Substitutions in a nanobody designed against a putative Thermococcus ATPase

Target, a putative ATPase (possibly a single domain) from an unclassified Thermococcus: MDRAVSILDGILGWLVLFGVKYLETKDFEKAMEATLNVAKGLLFGDLGELERRSRRYTEILRAIALGYSRWGLIRDYLAVKGMKTPEPRLYELLKNLKKRGWVEEENREYRLADPVVKLILRGS

Starting nanobody: QVQLQESGGGLVQPGGSLRLSCAASGRIFDFDLPSWFRQAPGKEREFVAVAFWLIGSAFYADSVQGRFTVSRDDAKNTVYLQMNSLKPEDTAVYYCAIYRVEGFRLSNSYWGQGTQVTVSS

The two are predicted to dock like this:
């Protein structure tokens, strides 16, 4: 609940934060680097909390970030990572990720709700 | 790598409009930051606009806010800058740029050669 709002505030705050940093520095690169650094700190905190609940949460998000967007592909990705997950548990994990605003589902495909999360997980 | 080519510059009267195009060769990623800059004679290059494609939004320098609009055509792999209500102060060479973001850092930037926009009577 608060995590979903915090992540969305990060996305919603990108333009405002960049705008403030740009007005302060009048330097595009410095302002954007500062903006990215703040977003990184916020997101790592939220991802850390998720991982403490289950490492499977983080790996599901990574699977989706890498393009494994359908149920079977996510399930198989987890199995390859040594995290074979019974179907009822995978259902609950994905349901929780949707409820908390980490993923969205459309036409039987999952996508990350926050583009910044995709950036982190594809780059790590 | 990404190669960029601007076009659409020219001579226009005050109050007129121009649309600049920035054609890209090569892959543009979801989190890349397409941007426009300009440089007037004797001045340093200044920021004009940046697009945040993932959220469908853009940020503009105060001097162009409300007059300039960034857009794109994914099928043509092209970014546009629509410039309305042009003023003599808008006279500059306009550059298209793509900033690549990796690991929450700007990893590289790709720049076009620029296109001249001249606003005079």
């Amino acid at each position: 609940m608060d995590r979903a709002v915090s992540i969305l505030d990060g996305i919603l705050g990108w333009l405002v934060l960049f705008g403030v940093k740009y007005l302060e520095t009048k330097d595009f690169e410095k302002a954007m680097e500062a903006t990215l650094n703040v977003a990184k700190g916020l997101l790592f905190g939220d991802l850390g909390e998720l991982e403490r609940r289950s490492r499977r949460y983080t790996e599901i998000l990574r699977a989706i970030a890498l393009g494994y967007s359908r149920w079977g592909l996510i399930r198989d990705y987890l199995a390859v990572k040594g995290m074979k997950t019974p179907e009822p548990r995978l259902y609950e994990l994905l349901k929780n990720l949707k409820k908390r605003g980490w993923v969205e589902e459309e036409n039987r495909e999952y996508r990350l709700a926050d583009p910044v999360v995709k950036l982190i997980l594809r780059g790590s | 790598q990404v190669q960029l080519q601007e076009s659409g510059g020219g001579l226009v009267q005050p109050g007129g409009s121009l649309r600049l195009s920035c054609a890209a060769s090569g892959r543009i990623f979801d989190f890349d930051l397409p941007s426009w800059f300009r440089q007037a004679p004797g001045k340093e290059r200044e920021f004009v606009a940046v697009a945040f494609w993932l959220i469908g939004s853009a940020f503009y320098a105060d001097s162009v806010q409300g007059r300039f609009t960034v857009s794109r055509d994914d099928a043509k792999n092209t970014v546009y800058l629509q410039m309305n209500s042009l003023k003599p102060e808008d006279t500059a060479v306009y550059y298209c740029a793509i900033y690549r973001v990796e690991g929450f850092r700007l990893s590289n930037s790709y720049w076009g050669q620029g296109t001249q926009v001249t606003v005079s009577s």

The site was a largely hydrophobic helical surface. The nanobody's framework covered target Y22 and F28, CDR2 lay along L15 and F18, CDR1 reached M32 and L119, and CDR3 followed the stretch from E29 to L43. Numbering is sequential along each chain rather than by an antibody scheme. All structures and binding effects described here were computed, not measured.

1. The first mutant carried F52W in CDR2, where the phenylalanine had rested against target L15 and M32. F52W was predicted to be an improvement, and the mutant became the parent sequence. W52 contacted target I11 and V116 instead, while binder F31 gained target K118 and binder F104 gained target L119. The larger indole probably spanned the gap between target segments better.

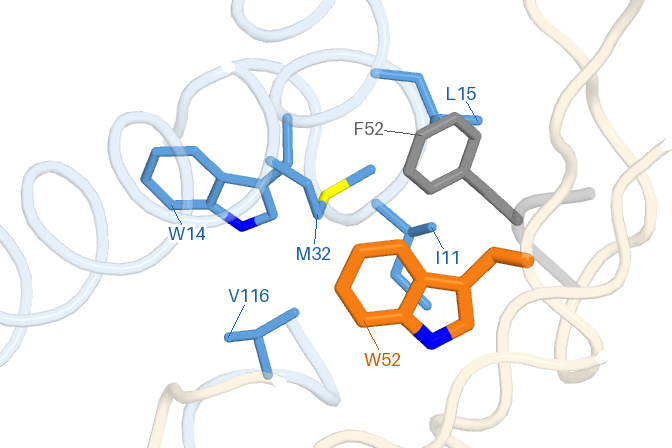
F52W with target I11, W14, L15, M32 and V116, showing the old side chain in gray, the new one in orange and target residues in blue. In every panel, a dashed line is a polar contact in that particular model; the text counts only contacts that most of the models share.

2. W52E+A58F+F104E changed that tryptophan, an alanine grazing target L15, and a CDR3 ring lodged among target L36, A39, K40, L43, V116, L119 and I120. The variant was predicted to bind far worse. No reliable pose emerged. Burying carboxylates in two hydrophobic patches was a plausible cause, although no substitution was isolated.

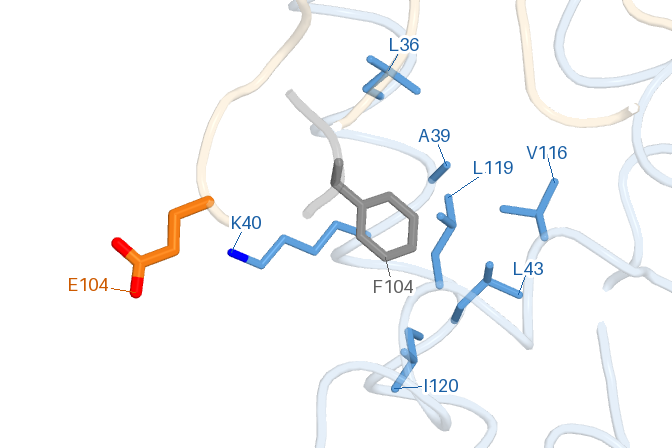
F104E, overlaid on the parent pose, with target L36, A39, K40, L43, V116, L119 and I120.

3. L33G+F104Y+R105N altered the same ring, a CDR1 leucine touching target M32, and an arginine at the edge of target E33 and L36. The set amounted to a large downgrade in predicted binding. The complex could not be modelled with confidence, perhaps because glycine left a cavity or the tyrosine hydroxyl met nonpolar surroundings.

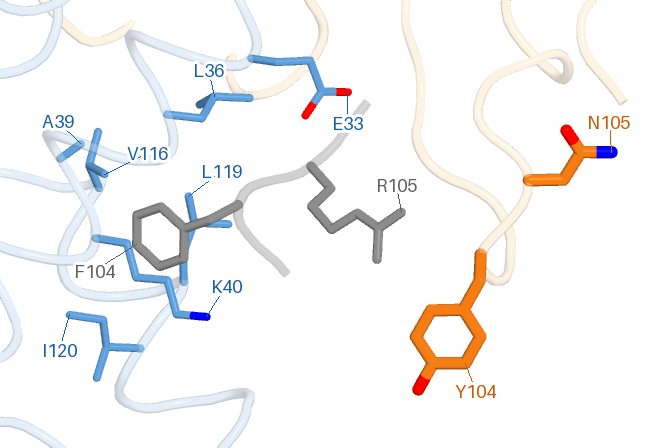
F104Y+R105N, overlaid on the parent pose, with target E33, L36, A39, K40 and I120.

4. L33Q changed only the leucine facing target M32. Bearing this substitution, the nanobody was expected to bind much less strongly. It had no dependable pose, suggesting that a polar amide could not replace the hydrophobic contact with methionine. Loss of this leucine might also have sufficed to explain mutant 3.

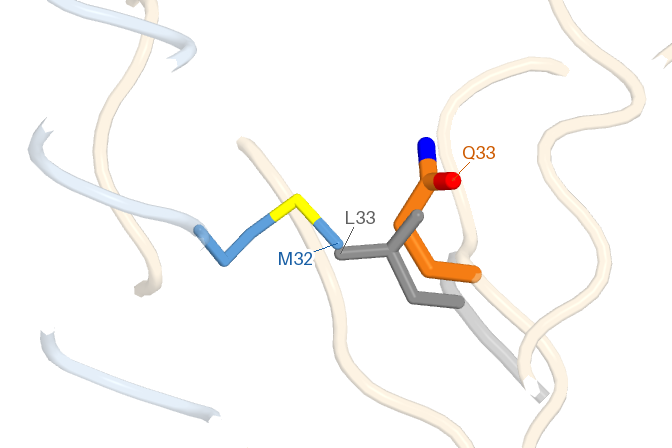
L33Q with target M32.

5. V101I enlarged a CDR3 valine lying against target L36 and L119. Predicted binding was essentially unaffected, and the parent sequence was kept. Isoleucine retained both partners, so the extra carbon appeared tolerable. Binder W52 and L54 gained contacts while F31 and F47 lost some.

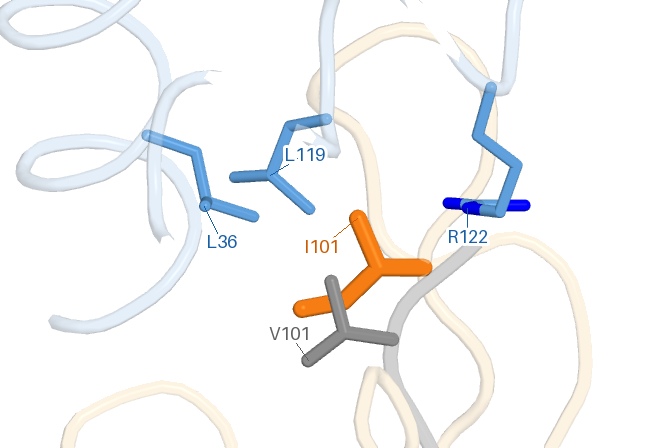
V101I with target L36, L119 and R122.

6. I55V+S57G+F104M replaced a CDR2 isoleucine touching target I11, a serine skimming target L12 and L15, and the CDR3 ring. The combination was a predicted improvement and became the parent sequence. V55 met target W14, G57 stayed near L15, and M104 kept the ring's partners except L43 and V116. Binder W52 exchanged target V116 for M32 and T35. Smaller or more flexible side chains may have let the loops settle, but no single substitution could be credited.

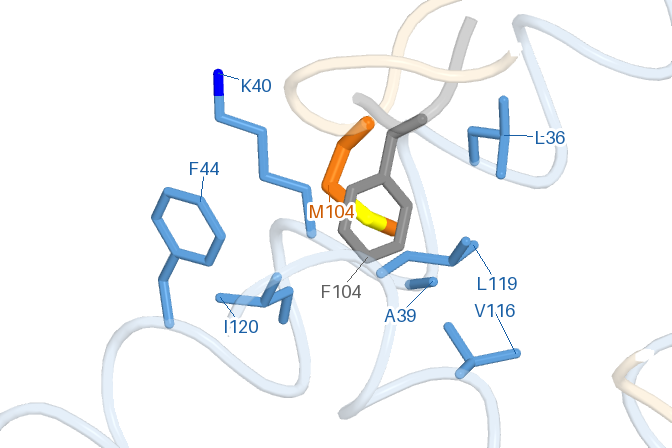
F104M with target L36, A39, K40, F44, V116, L119 and I120.

7. L54W+G57R+F59A lay within CDR2, where L54 had contacted target P115 and L119, G57 had grazed L15, and F59 had covered F18, G19 and Y22. The variant bound worse in the predictions. W54 reached target W14, P115 and V116, and R57 reached I11, but A59 kept only F18. The salt bridge from binder D30 to target K118 also disappeared. These losses probably outweighed the gains.

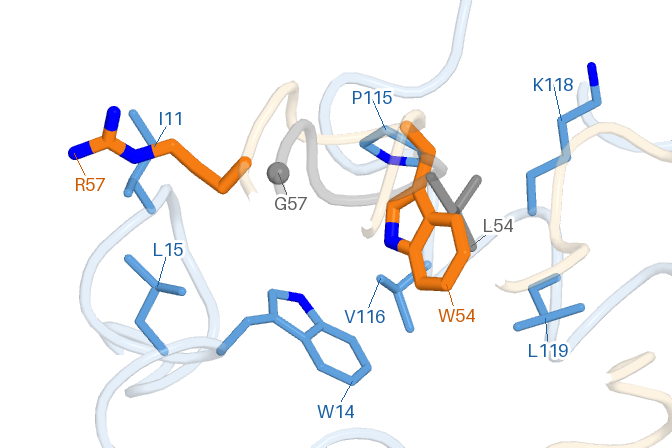
L54W+G57R with target I11, W14, L15, P115, V116 and L119.

8. F29S+V101I+G103D revisited the valine beside target L36 and L119 and changed two residues without steady target contacts. The set represented an upgrade in predicted binding and became the parent sequence. I101 kept both partners, S29 remained free, and D103 only brushed target G123. The contacts did not explain the gain, and V101I alone had been neutral.

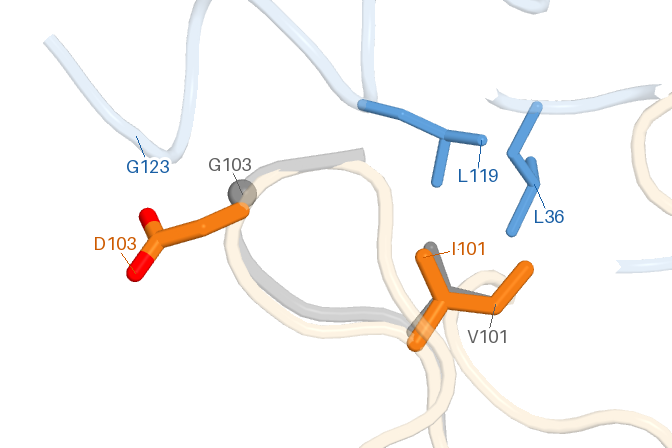
V101I+G103D with target L36, L119 and G123.

9. L33W+V55Y+Y99M replaced the leucine on target M32, the valine on W14 and L15, and a CDR3 tyrosine that lay against F28 and hydrogen-bonded to E29. With these substitutions, the nanobody was computed to bind much less strongly. No convincing pose was found. Crowding by the larger rings or loss of the hydrogen bond could have been responsible.

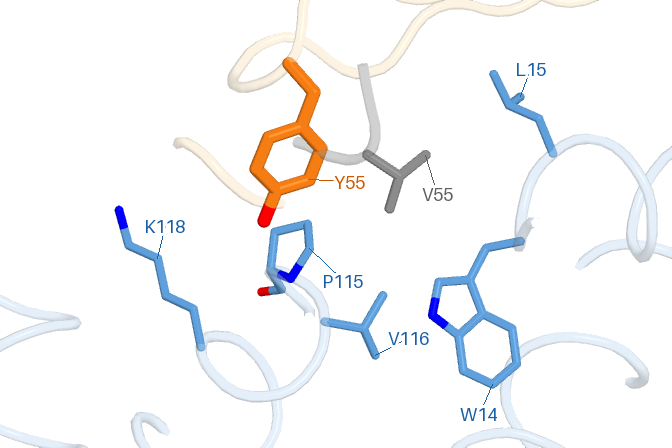
V55Y, overlaid on the parent pose, with target W14, L15, P115, V116 and K118.

10. F59Y+I101R+L106F altered the ring over target F18, G19 and Y22, the isoleucine on L36 and L119, and a CDR3 leucine against E29, M32 and E33. Predicted binding suffered severely. The nanobody could not be placed reliably. A charge between two target leucines was one possible cause, alongside the added hydroxyl at 59 and bulk at 106.

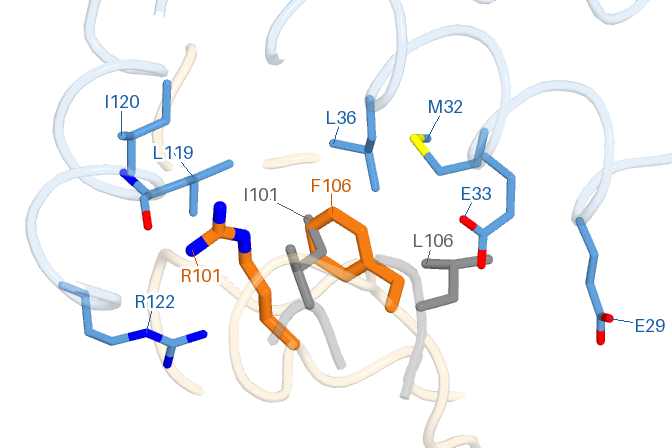
I101R+L106F, overlaid on the parent pose, with target E29, M32, E33, L36 and L119.

11. V50W+G56I+R105N changed a valine on target F18 and F28, a glycine near L15, and an arginine by then salt-bridged to E33. The combination was predicted to be a major setback. W50 added target L15 and M32, both of which binder W52 lost, suggesting that the tryptophans competed for space. I56 grazed target I11, and N105 traded the salt bridge for a hydrogen bond to target K40.

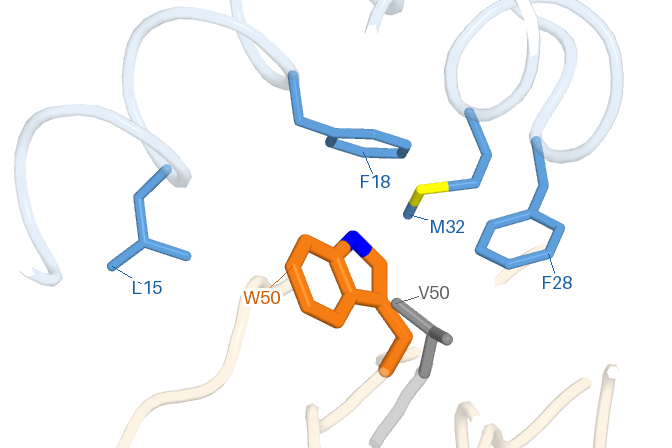
V50W with target L15, F18, F28 and M32.

12. F59Y+I101V+E102R modified the ring over target F18, G19 and Y22, restored valine beside L36 and L119, and replaced a glutamate lacking steady contacts. The variant was expected to bind far worse. Its pose was uncertain. Since valine had been tolerated earlier, the charge reversal or the tyrosine hydroxyl, shared with mutant 10, seemed the likelier cause.

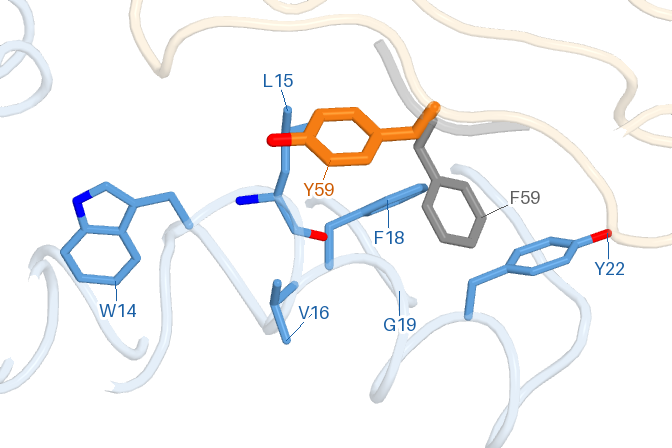
F59Y, overlaid on the parent pose, with target L15, F18, G19 and Y22.

13. Y99G removed the side chain that contacted target F28 and hydrogen-bonded to E29. It constituted a steep downgrade in predicted binding. No trustworthy pose remained, implying that the ring, its hydroxyl or both anchored CDR3, although glycine may also have loosened the loop.

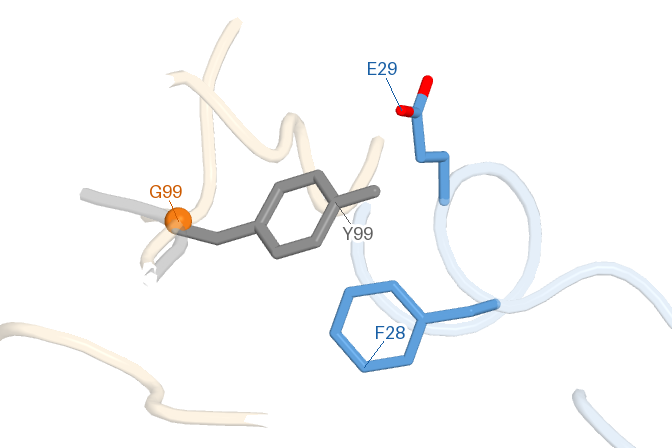
Y99G, overlaid on the parent pose, with target F28 and E29.

14. F31D+W52I+L106H replaced a CDR1 ring on target L119 and R122, the tryptophan among W14, L15, M32, T35 and L36, and the leucine against E29, M32 and E33. Bearing these substitutions, the nanobody was predicted to bind much less strongly. No well-defined complex formed, plausibly because hydrophobic packing was eroded in all three loops at once.

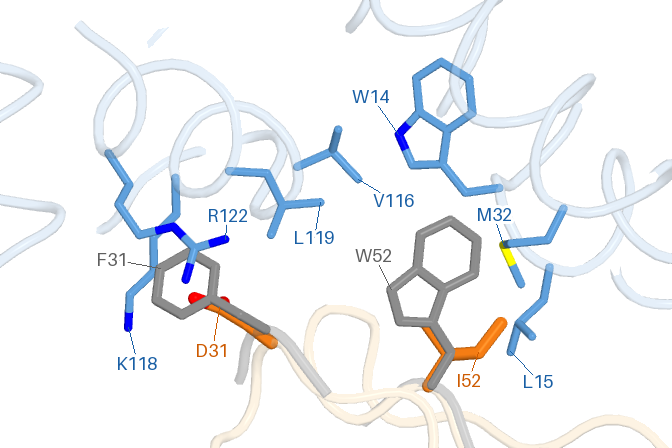
F31D+W52I, overlaid on the parent pose, with target W14, L15, M32, L119 and R122.

15. G57V added a side chain where CDR2 passed lightly over target L15. Modelled binding suffered greatly. V57 reached target I11, but binder W52 lost target L15 and M32 while gaining V116, and binder V55 lost target W14. The branched side chain probably pushed the loop out of place.

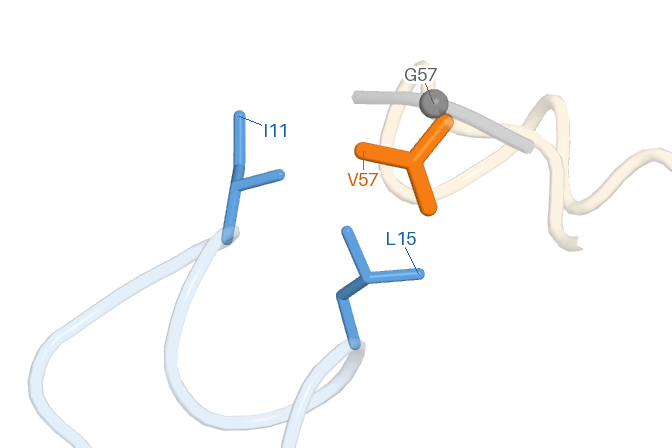
G57V with target I11 and L15.

16. E102Q neutralized the CDR3 glutamate that had no steady partner. It was predicted to make little difference and was not carried forward. Q102 touched the target's terminal S124, a contact presumably too peripheral to matter.

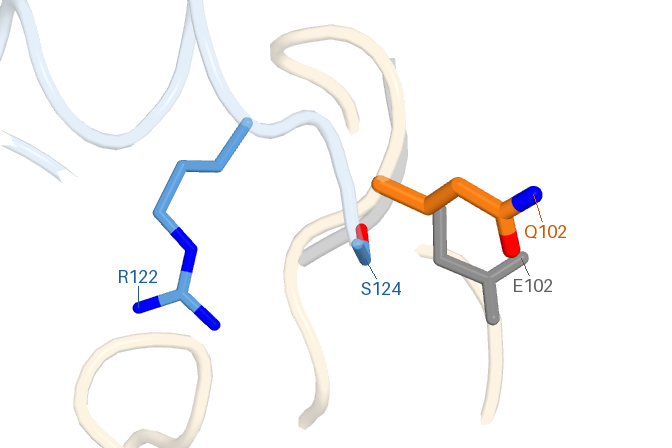
E102Q with target R122 and S124.

17. L106N replaced the leucine that lay against target E29, M32 and E33 and made a backbone hydrogen bond to E33. The variant bound far worse, according to the prediction. It lacked a credible pose. Asparagine is close to leucine in shape but polar, so loss of hydrophobic contact was the likely reason.

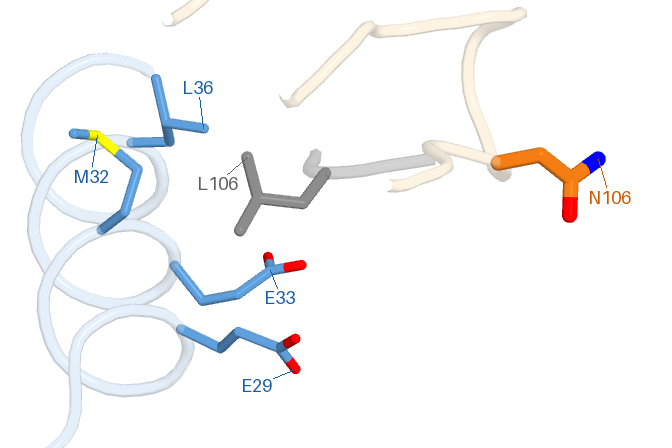
L106N, overlaid on the parent pose, with target E29, M32, E33 and L36.

The best design was mutant 8, which carried F29S+F52W+I55V+S57G+V101I+G103D+F104M and was predicted to bind far better than the starting nanobody, with a confidently modelled interface.

Final sequence: QVQLQESGGGLVQPGGSLRLSCAASGRISDFDLPSWFRQAPGKEREFVAVAWWLVGGAFYADSVQGRFTVSRDDAKNTVYLQMNSLKPEDTAVYYCAIYRIEDMRLSNSYWGQGTQVTVSS

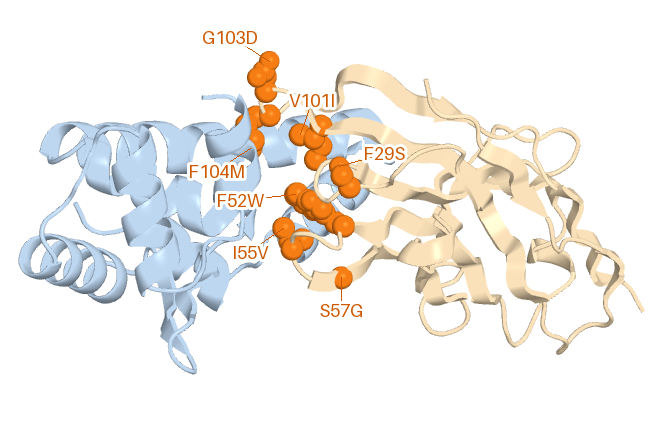
The final complex, with the target in pale blue, the nanobody in pale orange and side chains differing from the start as orange spheres.

Overall, the predictions favored a closely fitted hydrophobic face. Single substitutions supported tryptophan at binder position 52, leucines at 33 and 106 around target M32, tyrosine at 99 against target F28 and E29, and glycine over valine at 57. Position 101 accepted valine or isoleucine. Evidence from combined substitutions, and therefore weaker, favored phenylalanine at 31 and 59, aliphatic residues at 50, 54 and 55, and methionine or phenylalanine at 104. Framework F37 and F47, never varied, covered target F28, while binder D30 and R105 formed salt bridges with target K118 and E33, respectively.

The predictions disfavored polar or charged groups at the hydrophobic positions, removal of aromatic anchors, and extra bulk around binder W52. New polar side chains were best tolerated at binder positions 29, 102 and 103, at or beyond the rim of the interface.